The target was the response regulator rcp1 from Rhodobacterales, possibly a single domain of it.

Target sequence: MSSRDKVVYVIDDDRMDRKFAERIINRSQMFENLELFDGPLAAMQFIQDGGRPPELIFLDINMPPISGFEFLERYADQIQAMDPVPVVVIVSTTVNPADLERAAKFPLVKKFLCKPLSPDHLAEAASLLH

Starting binder sequence: SVDGLNPEELLEEIKRMREEARTSDYENMGEKAQDIDLTEELVRLAEELKAGGDDPELSKKIRRNYKFIAKAALPQ

The two are predicted to dock like this:
């Protein structure tokens, strides 16, 4: 109940990964407000057009033309100005030390998870919300 | 296990999974539509694999997604 009204964004350029994330998130029944984007610019345009901003973002890293890290670098100030400040969870096919180290430099990023999203991952992410 | 299947066999197995989604009884018709859409995308990728000569990265992606769908998506 406490997480059901939260807005969740999935930002991932891979169609299969977005579809699977949607299916798992919907099955969980933890979140009623899911928005899917094939890239970060689409997500920011949605907000600019009056869409509800997110409380939770599942963010892929490897997304042309704007990577997940480039998104965070470019938009961190706008994201940090949101109320509440969104929790960012990076989701990647591989977890390598360089990406972990780079992610650690962004206070917005609370978790780094390996694809595919699972019910346990969703429970972890939900525990970070208030 | 799909790990031992060649691309033609893998495509046929994924078509079977799609047919399972299409014909199974679901309590939630929105979930049925999602599973059909998910398995249709996986069929499309498997057709690409067969046509494209068994690209190893695409092969790995298809087999991994098949296992996740079988475990977590379709009616249990």
């Amino acid at each position: 109940m406490s997480s059901r009204d939260k807005v969740v964004y999935v930002i991932d350029d891979d169609r299969m990964d977005r579809k699977f994330a949607e299916r798992i998130i919907n099955r969980s029944q933890m979140f009623e407000n899911l928005e899917l984007f094939d890239g970060p610019l689409a997500a920011m345009q949605f907000i600019q057009d009056g869409g509800r901003p997110p409380e939770l973002i599942f963010l892929d890293i490897n997304m042309p033309p704007i990577s997940g890290f480039e998104f965070l670098e470019r938009y961190a100030d706008q994201i940090q100005a949101m109320d509440p400040v969104p929790v960012v969870v990076i989701v990647s096919t591989t977890v390598n030390p360089a990406d972990l180290e780079r992610a650690a430099k962004f206070p917005l990023v609370k978790k780094f998870l390996c694809k595919p999203l699972s019910p346990d991952h969703l429970a972890e992410a939900a525990s970070l919300l208030h | 296990s799909v790990d031992g299947l060649n691309p033609e066999e893998l495509l046929e197995e994924i078509k079977r999974m799609r047919e399972e989604a299409r014909t199974s009884d679901y309590e939630n018709m929105g979930e049925k539509a999602q599973d059909i859409d998910l398995t249709e995308e996986l069929v499309r990728l498997a057709e690409e694999l067969k046509a494209g000569g068994d690209d190893p990265e695409l092969s790995k992606k298809i087999r991994r997604n098949y296992k996740f769908i079988a475990k977590a998506a379709l009616p249990q």

All structures and effects described here were predicted by a model rather than measured, and real binding may differ.

The first design carried the replacement D37E in helix 2 of the binder, where D37 lay against target K19 and formed a salt bridge with it. In the model, D37E appeared to leave the binder worse at binding than its parent, the starting sequence. E37 kept both interactions, but binder D35 and L38 lost their packing against target R23, as did binder E41 against target K19. The longer side chain may have preserved its salt bridge by displacing the helix.

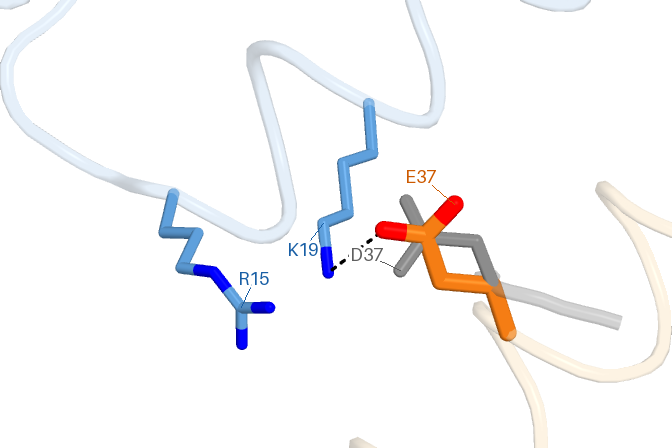
D37E near target R15 and K19, with the old side chain in gray, the new one in orange and target residues in blue. These views use one predicted model apiece and draw its polar contacts as dashes; a bond that most other predictions lack is treated as absent in the text.

E41N replaced a helix 2 glutamate that touched target R15, M16 and K19 and paired with the charge of R15. The binder bearing E41N was predicted to hold the target far less well than the parent. The model could not place it reliably on the target. Asparagine is shorter and neutral, so loss of the R15 salt bridge was a likely cause.

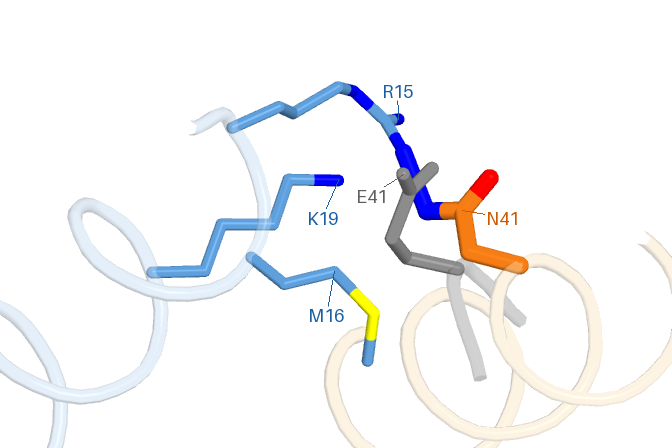
E41N with target R15, M16 and K19.

D35W put tryptophan in place of a helix 2 aspartate that rested against target R23 in a salt bridge. The computed consequence was greatly weakened binding. No dependable bound arrangement emerged. Removing the charge, crowding the interface with a large ring, or both could have been responsible.

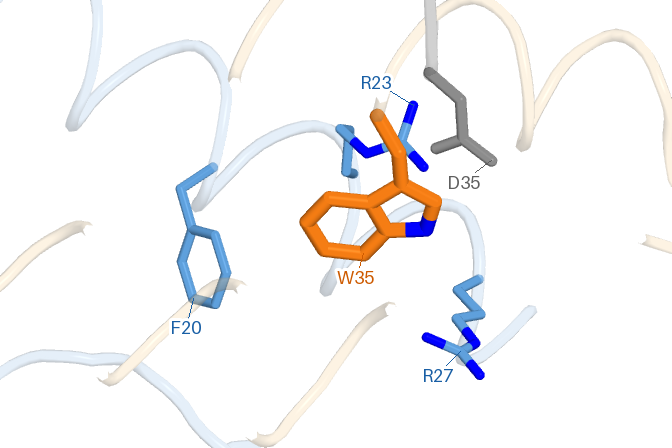
D35W with target F20, R23 and R27.

E31L altered another acidic partner of target R23, one turn earlier in helix 2. Introducing it produced essentially no shift in predicted binding, and the parent was retained. L31 touched target R23, N26 and R27, while binder Q34 gained contact with target E22. The broader packing may have compensated for the missing salt bridge.

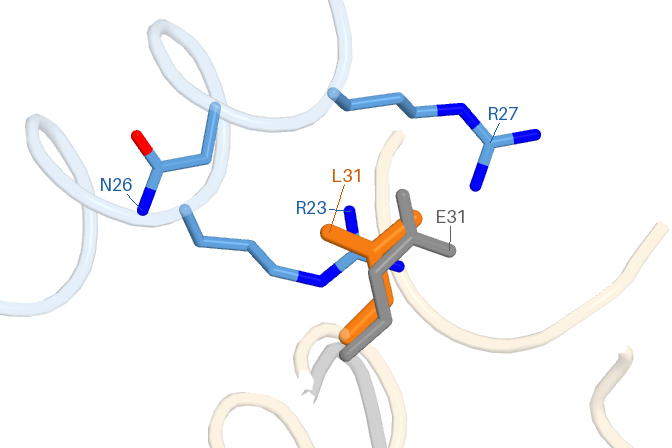
E31L with target R23, N26 and R27.

L38Q changed a helix 2 leucine nestled among target M16, K19, F20 and R23. Versus the parent, this variant was predicted to be much the weaker binder. Its position on the target was uncertain. Methionine, phenylalanine and the hydrocarbon stems of lysine and arginine make a greasy surface, which probably offered a buried amide too little hydrogen bonding.

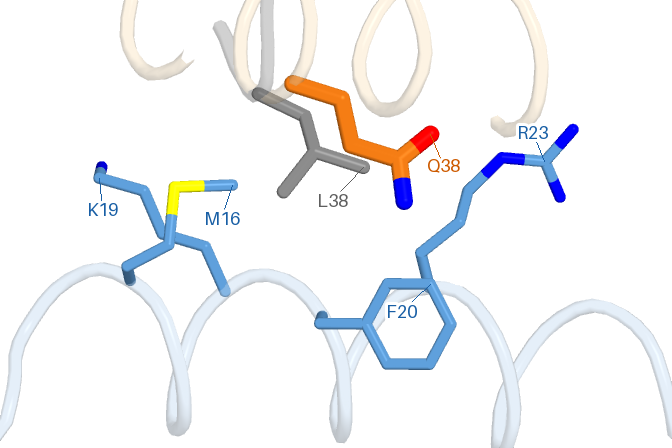
L38Q laid onto the parent's pose, with target M16, K19, F20 and R23.

A72M lengthened a helix 3 residue whose link to the target was a backbone hydrogen bond with R27. In the model, it appeared to leave binding no better or worse, and it was not kept. M72 reached target S118, but the hydrogen bond disappeared, suggesting a roughly even trade.

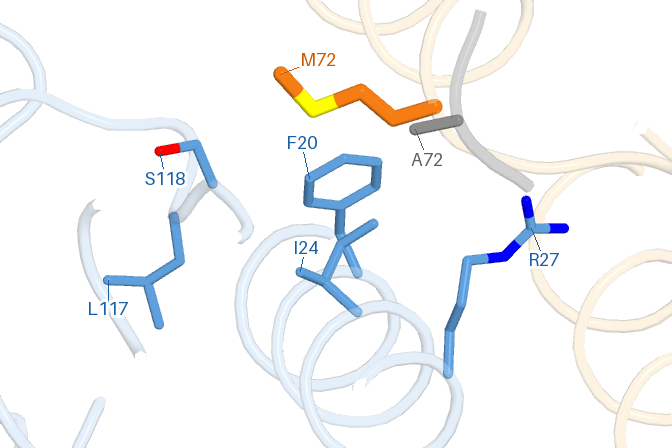
A72M with target F20, I24, R27, L117 and S118.

L74F lay in the loop after helix 3, where L74 also made a backbone hydrogen bond with target R27. The binder bearing it was expected to hold the target about as well as the parent, which stayed in place. F74 only grazed target R23 and R27, and the hydrogen bond was absent. This position seemed to contribute little with either residue.

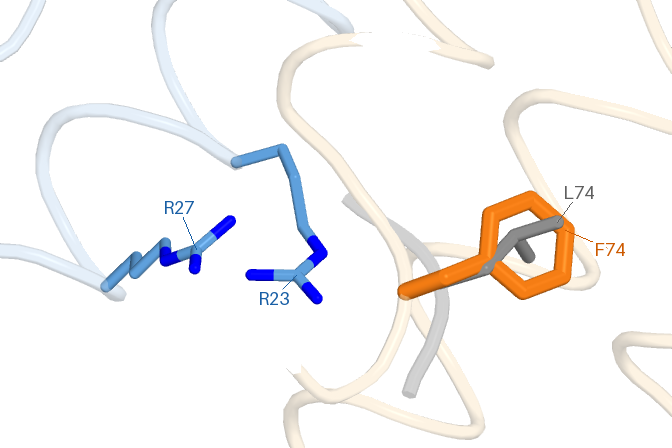
L74F with target R23 and R27.

E41R reversed the charge of the binder glutamate that bridged to target R15 and touched M16 and K19. The predicted consequence was a severe weakening of binding. The model found no trustworthy placement for this design. Repulsion from target R15 and K19 was plausible, but neutral asparagine had also been very costly, so the simplest shared explanation was loss of the acid.

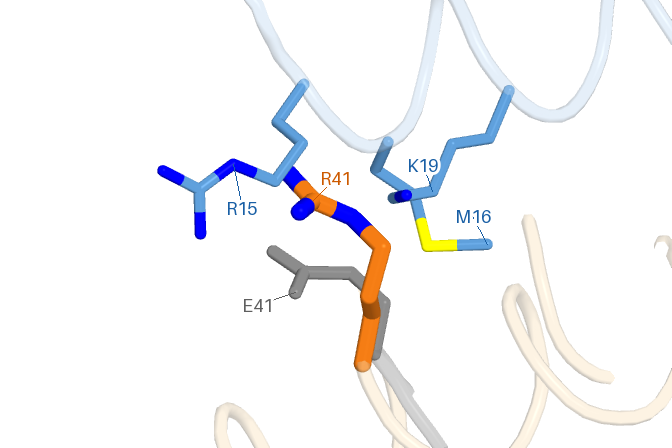
E41R laid onto the parent's pose, with target R15, M16 and K19.

R64F replaced a helix 3 arginine that only brushed target T93 and K115. Introducing it brought a decline in modelled binding. F64 settled against target P116, and binder K61 gained contact with target M16. These added contacts did not explain the decline.

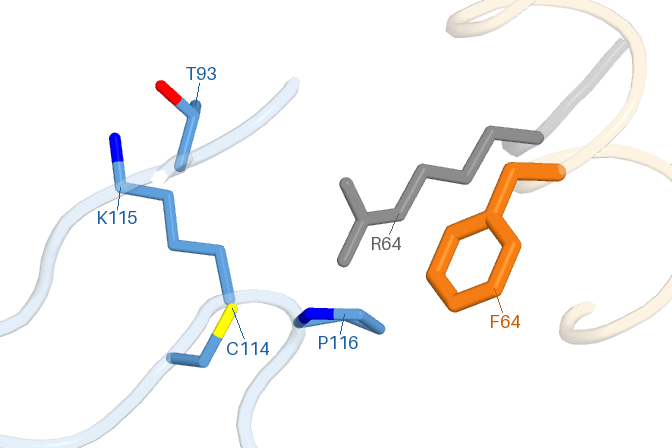
R64F with target T93, C114, K115 and P116.

F68T exchanged a helix 3 ring, which lay against target F20 and P116, for a small polar side chain. Versus the parent, the variant was predicted to be about an equally good binder, and it was not adopted. T68 still reached both residues, although binder I69 lost contact with target F20. An aromatic ring was apparently dispensable here in this parent.

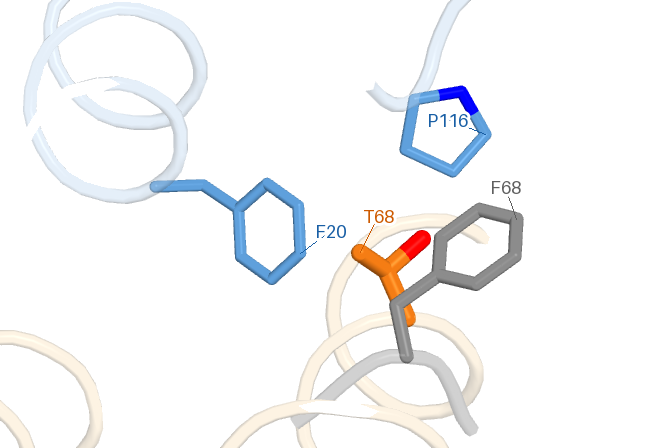
F68T with target F20 and P116.

A73L enlarged an alanine at the end of helix 3 that scarcely reached target R23 and R27. In the model, binding appeared neither better nor worse, so the parent remained. L73 packed against target F20, R23 and I24 and made backbone hydrogen bonds with R23 and R27. Binder E41, however, lost contact with target K19, and such an adjustment may have offset the local gain.

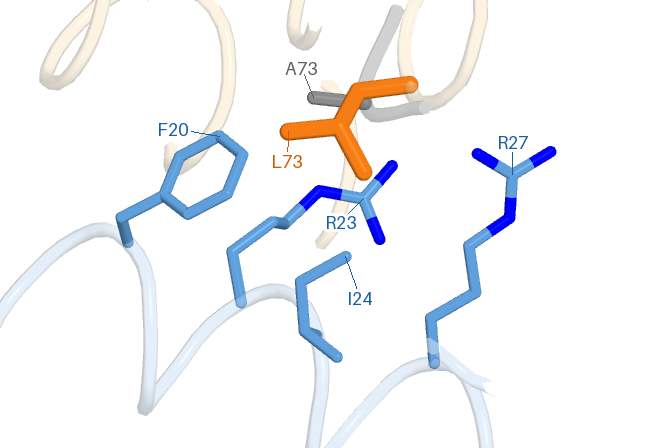
A73L with target F20, R23, I24 and R27.

A73E placed an acid at the same position, where alanine had only skimmed target R23 and R27. The binder bearing it was predicted to hold the target less well than the parent. E73 found no lasting partner, binder E31 switched from target R23 to R27, and binder A72 lost its backbone hydrogen bond with R27. Despite the nearby arginines, a carboxylate probably suited the nonpolar surface around target F20 and I24 poorly.

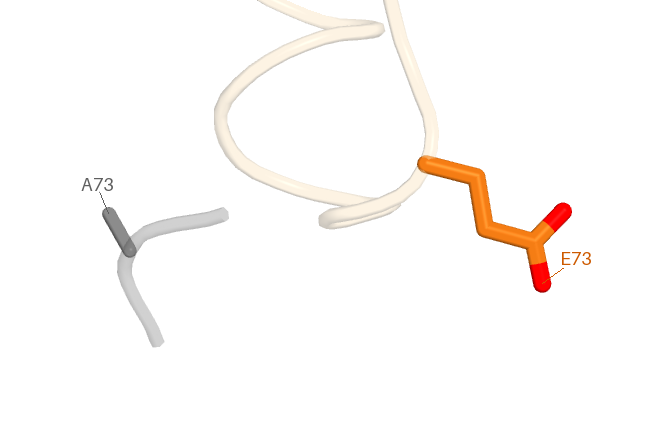
A73E, with the parent laid onto the variant's pose.

A72Y introduced tyrosine at the helix 3 alanine that had a backbone hydrogen bond with target R27. The computed consequence was strengthened binding, and this design became the parent. Y72 kept the hydrogen bond and packed against target F20, I24 and P119. Unlike methionine, the broad ring covered this hydrophobic patch without sacrificing the backbone interaction, which likely accounted for the difference.

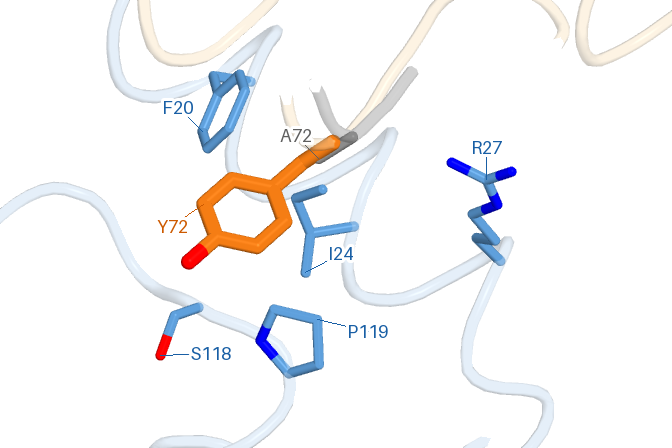
A72Y with target F20, I24, R27, S118 and P119.

A73F was made alongside Y72, in a parent whose A73 rested against target R23. Introducing it gave an improvement in predicted binding, and it was carried forward. F73 lay against target F20 and R23. Binder E31 gained a backbone hydrogen bond with target R23 and a salt bridge with R27, and binder Q34 formed a hydrogen bond with R23. Meanwhile, binder D35 lost its packing against target R23, and binder D37 parted from target K19. Aromatic packing and the new polar bonds presumably outweighed these losses. Because leucine had been tried without Y72, the comparison did not establish that a ring was required.

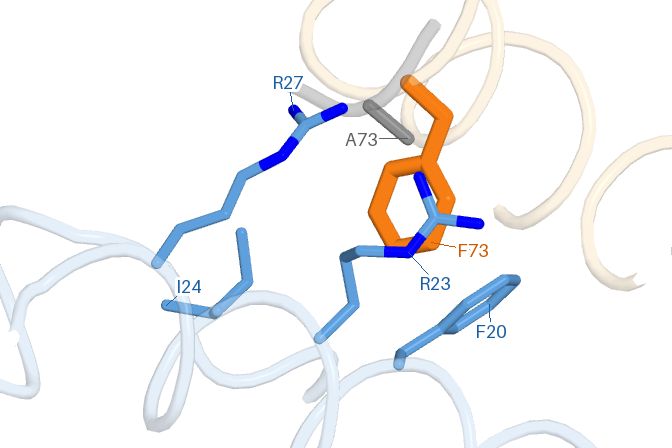
A73F with target F20, R23, I24 and R27.

A70R changed a helix 3 alanine that had no persistent contact with the target. Versus the parent carrying Y72 and F73, this variant was predicted to be the stronger binder, and it became the new parent. R70 did not engage the target consistently either, so the contacts left the gain unexplained.

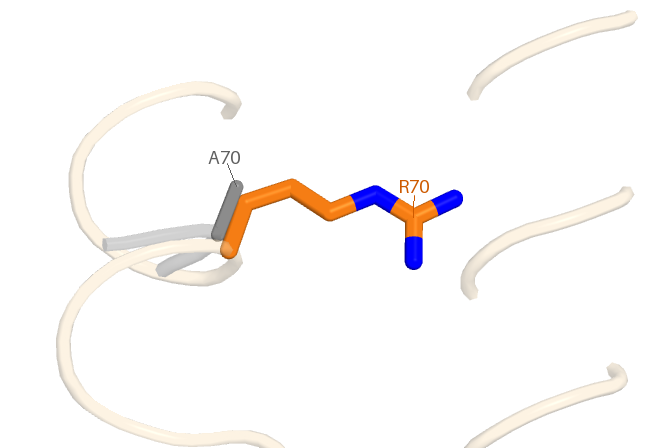
Close-up of A70R in the binder.

R63K exchanged one basic residue for another in helix 3, where R63 had no stable partner on the target. In the model, it appeared to leave binding about the same, and it was not retained. K63 likewise made no lasting contact, as might be expected of a conservative replacement outside the interface.

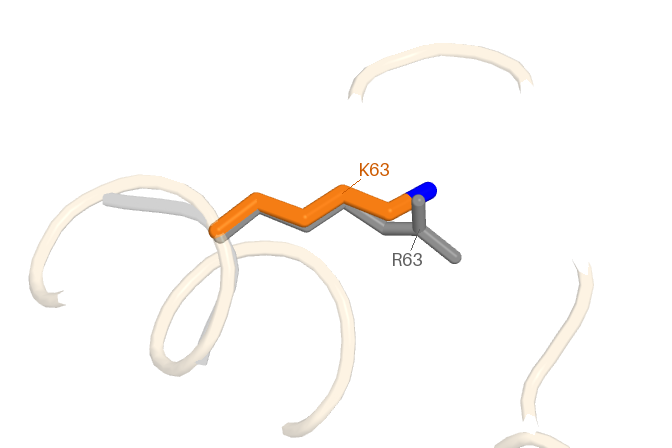
Close-up of R63K in the binder.

The best design overall combined A70R, A72Y and A73F. It was predicted to bind far better than the starting binder, and its interface was modelled with confidence.

Final binder sequence: SVDGLNPEELLEEIKRMREEARTSDYENMGEKAQDIDLTEELVRLAEELKAGGDDPELSKKIRRNYKFIRKYFLPQ

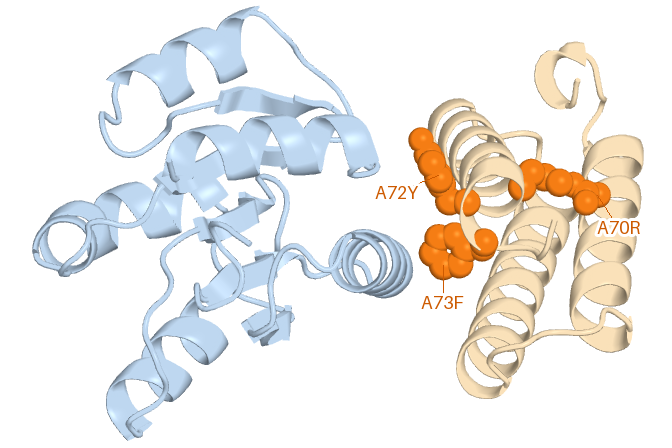
The whole final complex, with the target in pale blue, the binder in pale orange and the side chains that differ from the start as orange spheres.

Taken together, the predictions favored a binder that covered the target's hydrophobic surface and offered acids to the basic residues beside it. On binder helix 2, the most sensitive positions called for a nonpolar L38 against target M16, K19 and F20, an acidic E41 facing target R15, and a small, acidic D35 facing target R23. In the final complex, binder D37 also paired with target R15, and aspartate had been preferred to glutamate at that position. Binder E31 bridged to target R23 and R27, although leucine had been tolerated there in the starting sequence.

On helix 3, the predictions favored tyrosine at position 72, reaching target I24 and P119 while keeping the backbone hydrogen bond with R27, together with phenylalanine at 73 against target F20 and R23. Binder F68 and I69 extended the packing around target F20, though position 68 had accepted threonine. Binder K61 and R64 paired with target D14 and D17, respectively, and arginine was favored at 70 for no evident structural reason. The replacements to avoid, according to the model, were those that removed the acid at 41, put a bulky neutral residue at 35, made 38 polar, placed an acid at 73 or exchanged R64 for phenylalanine. Added contact alone did not reliably improve predicted binding.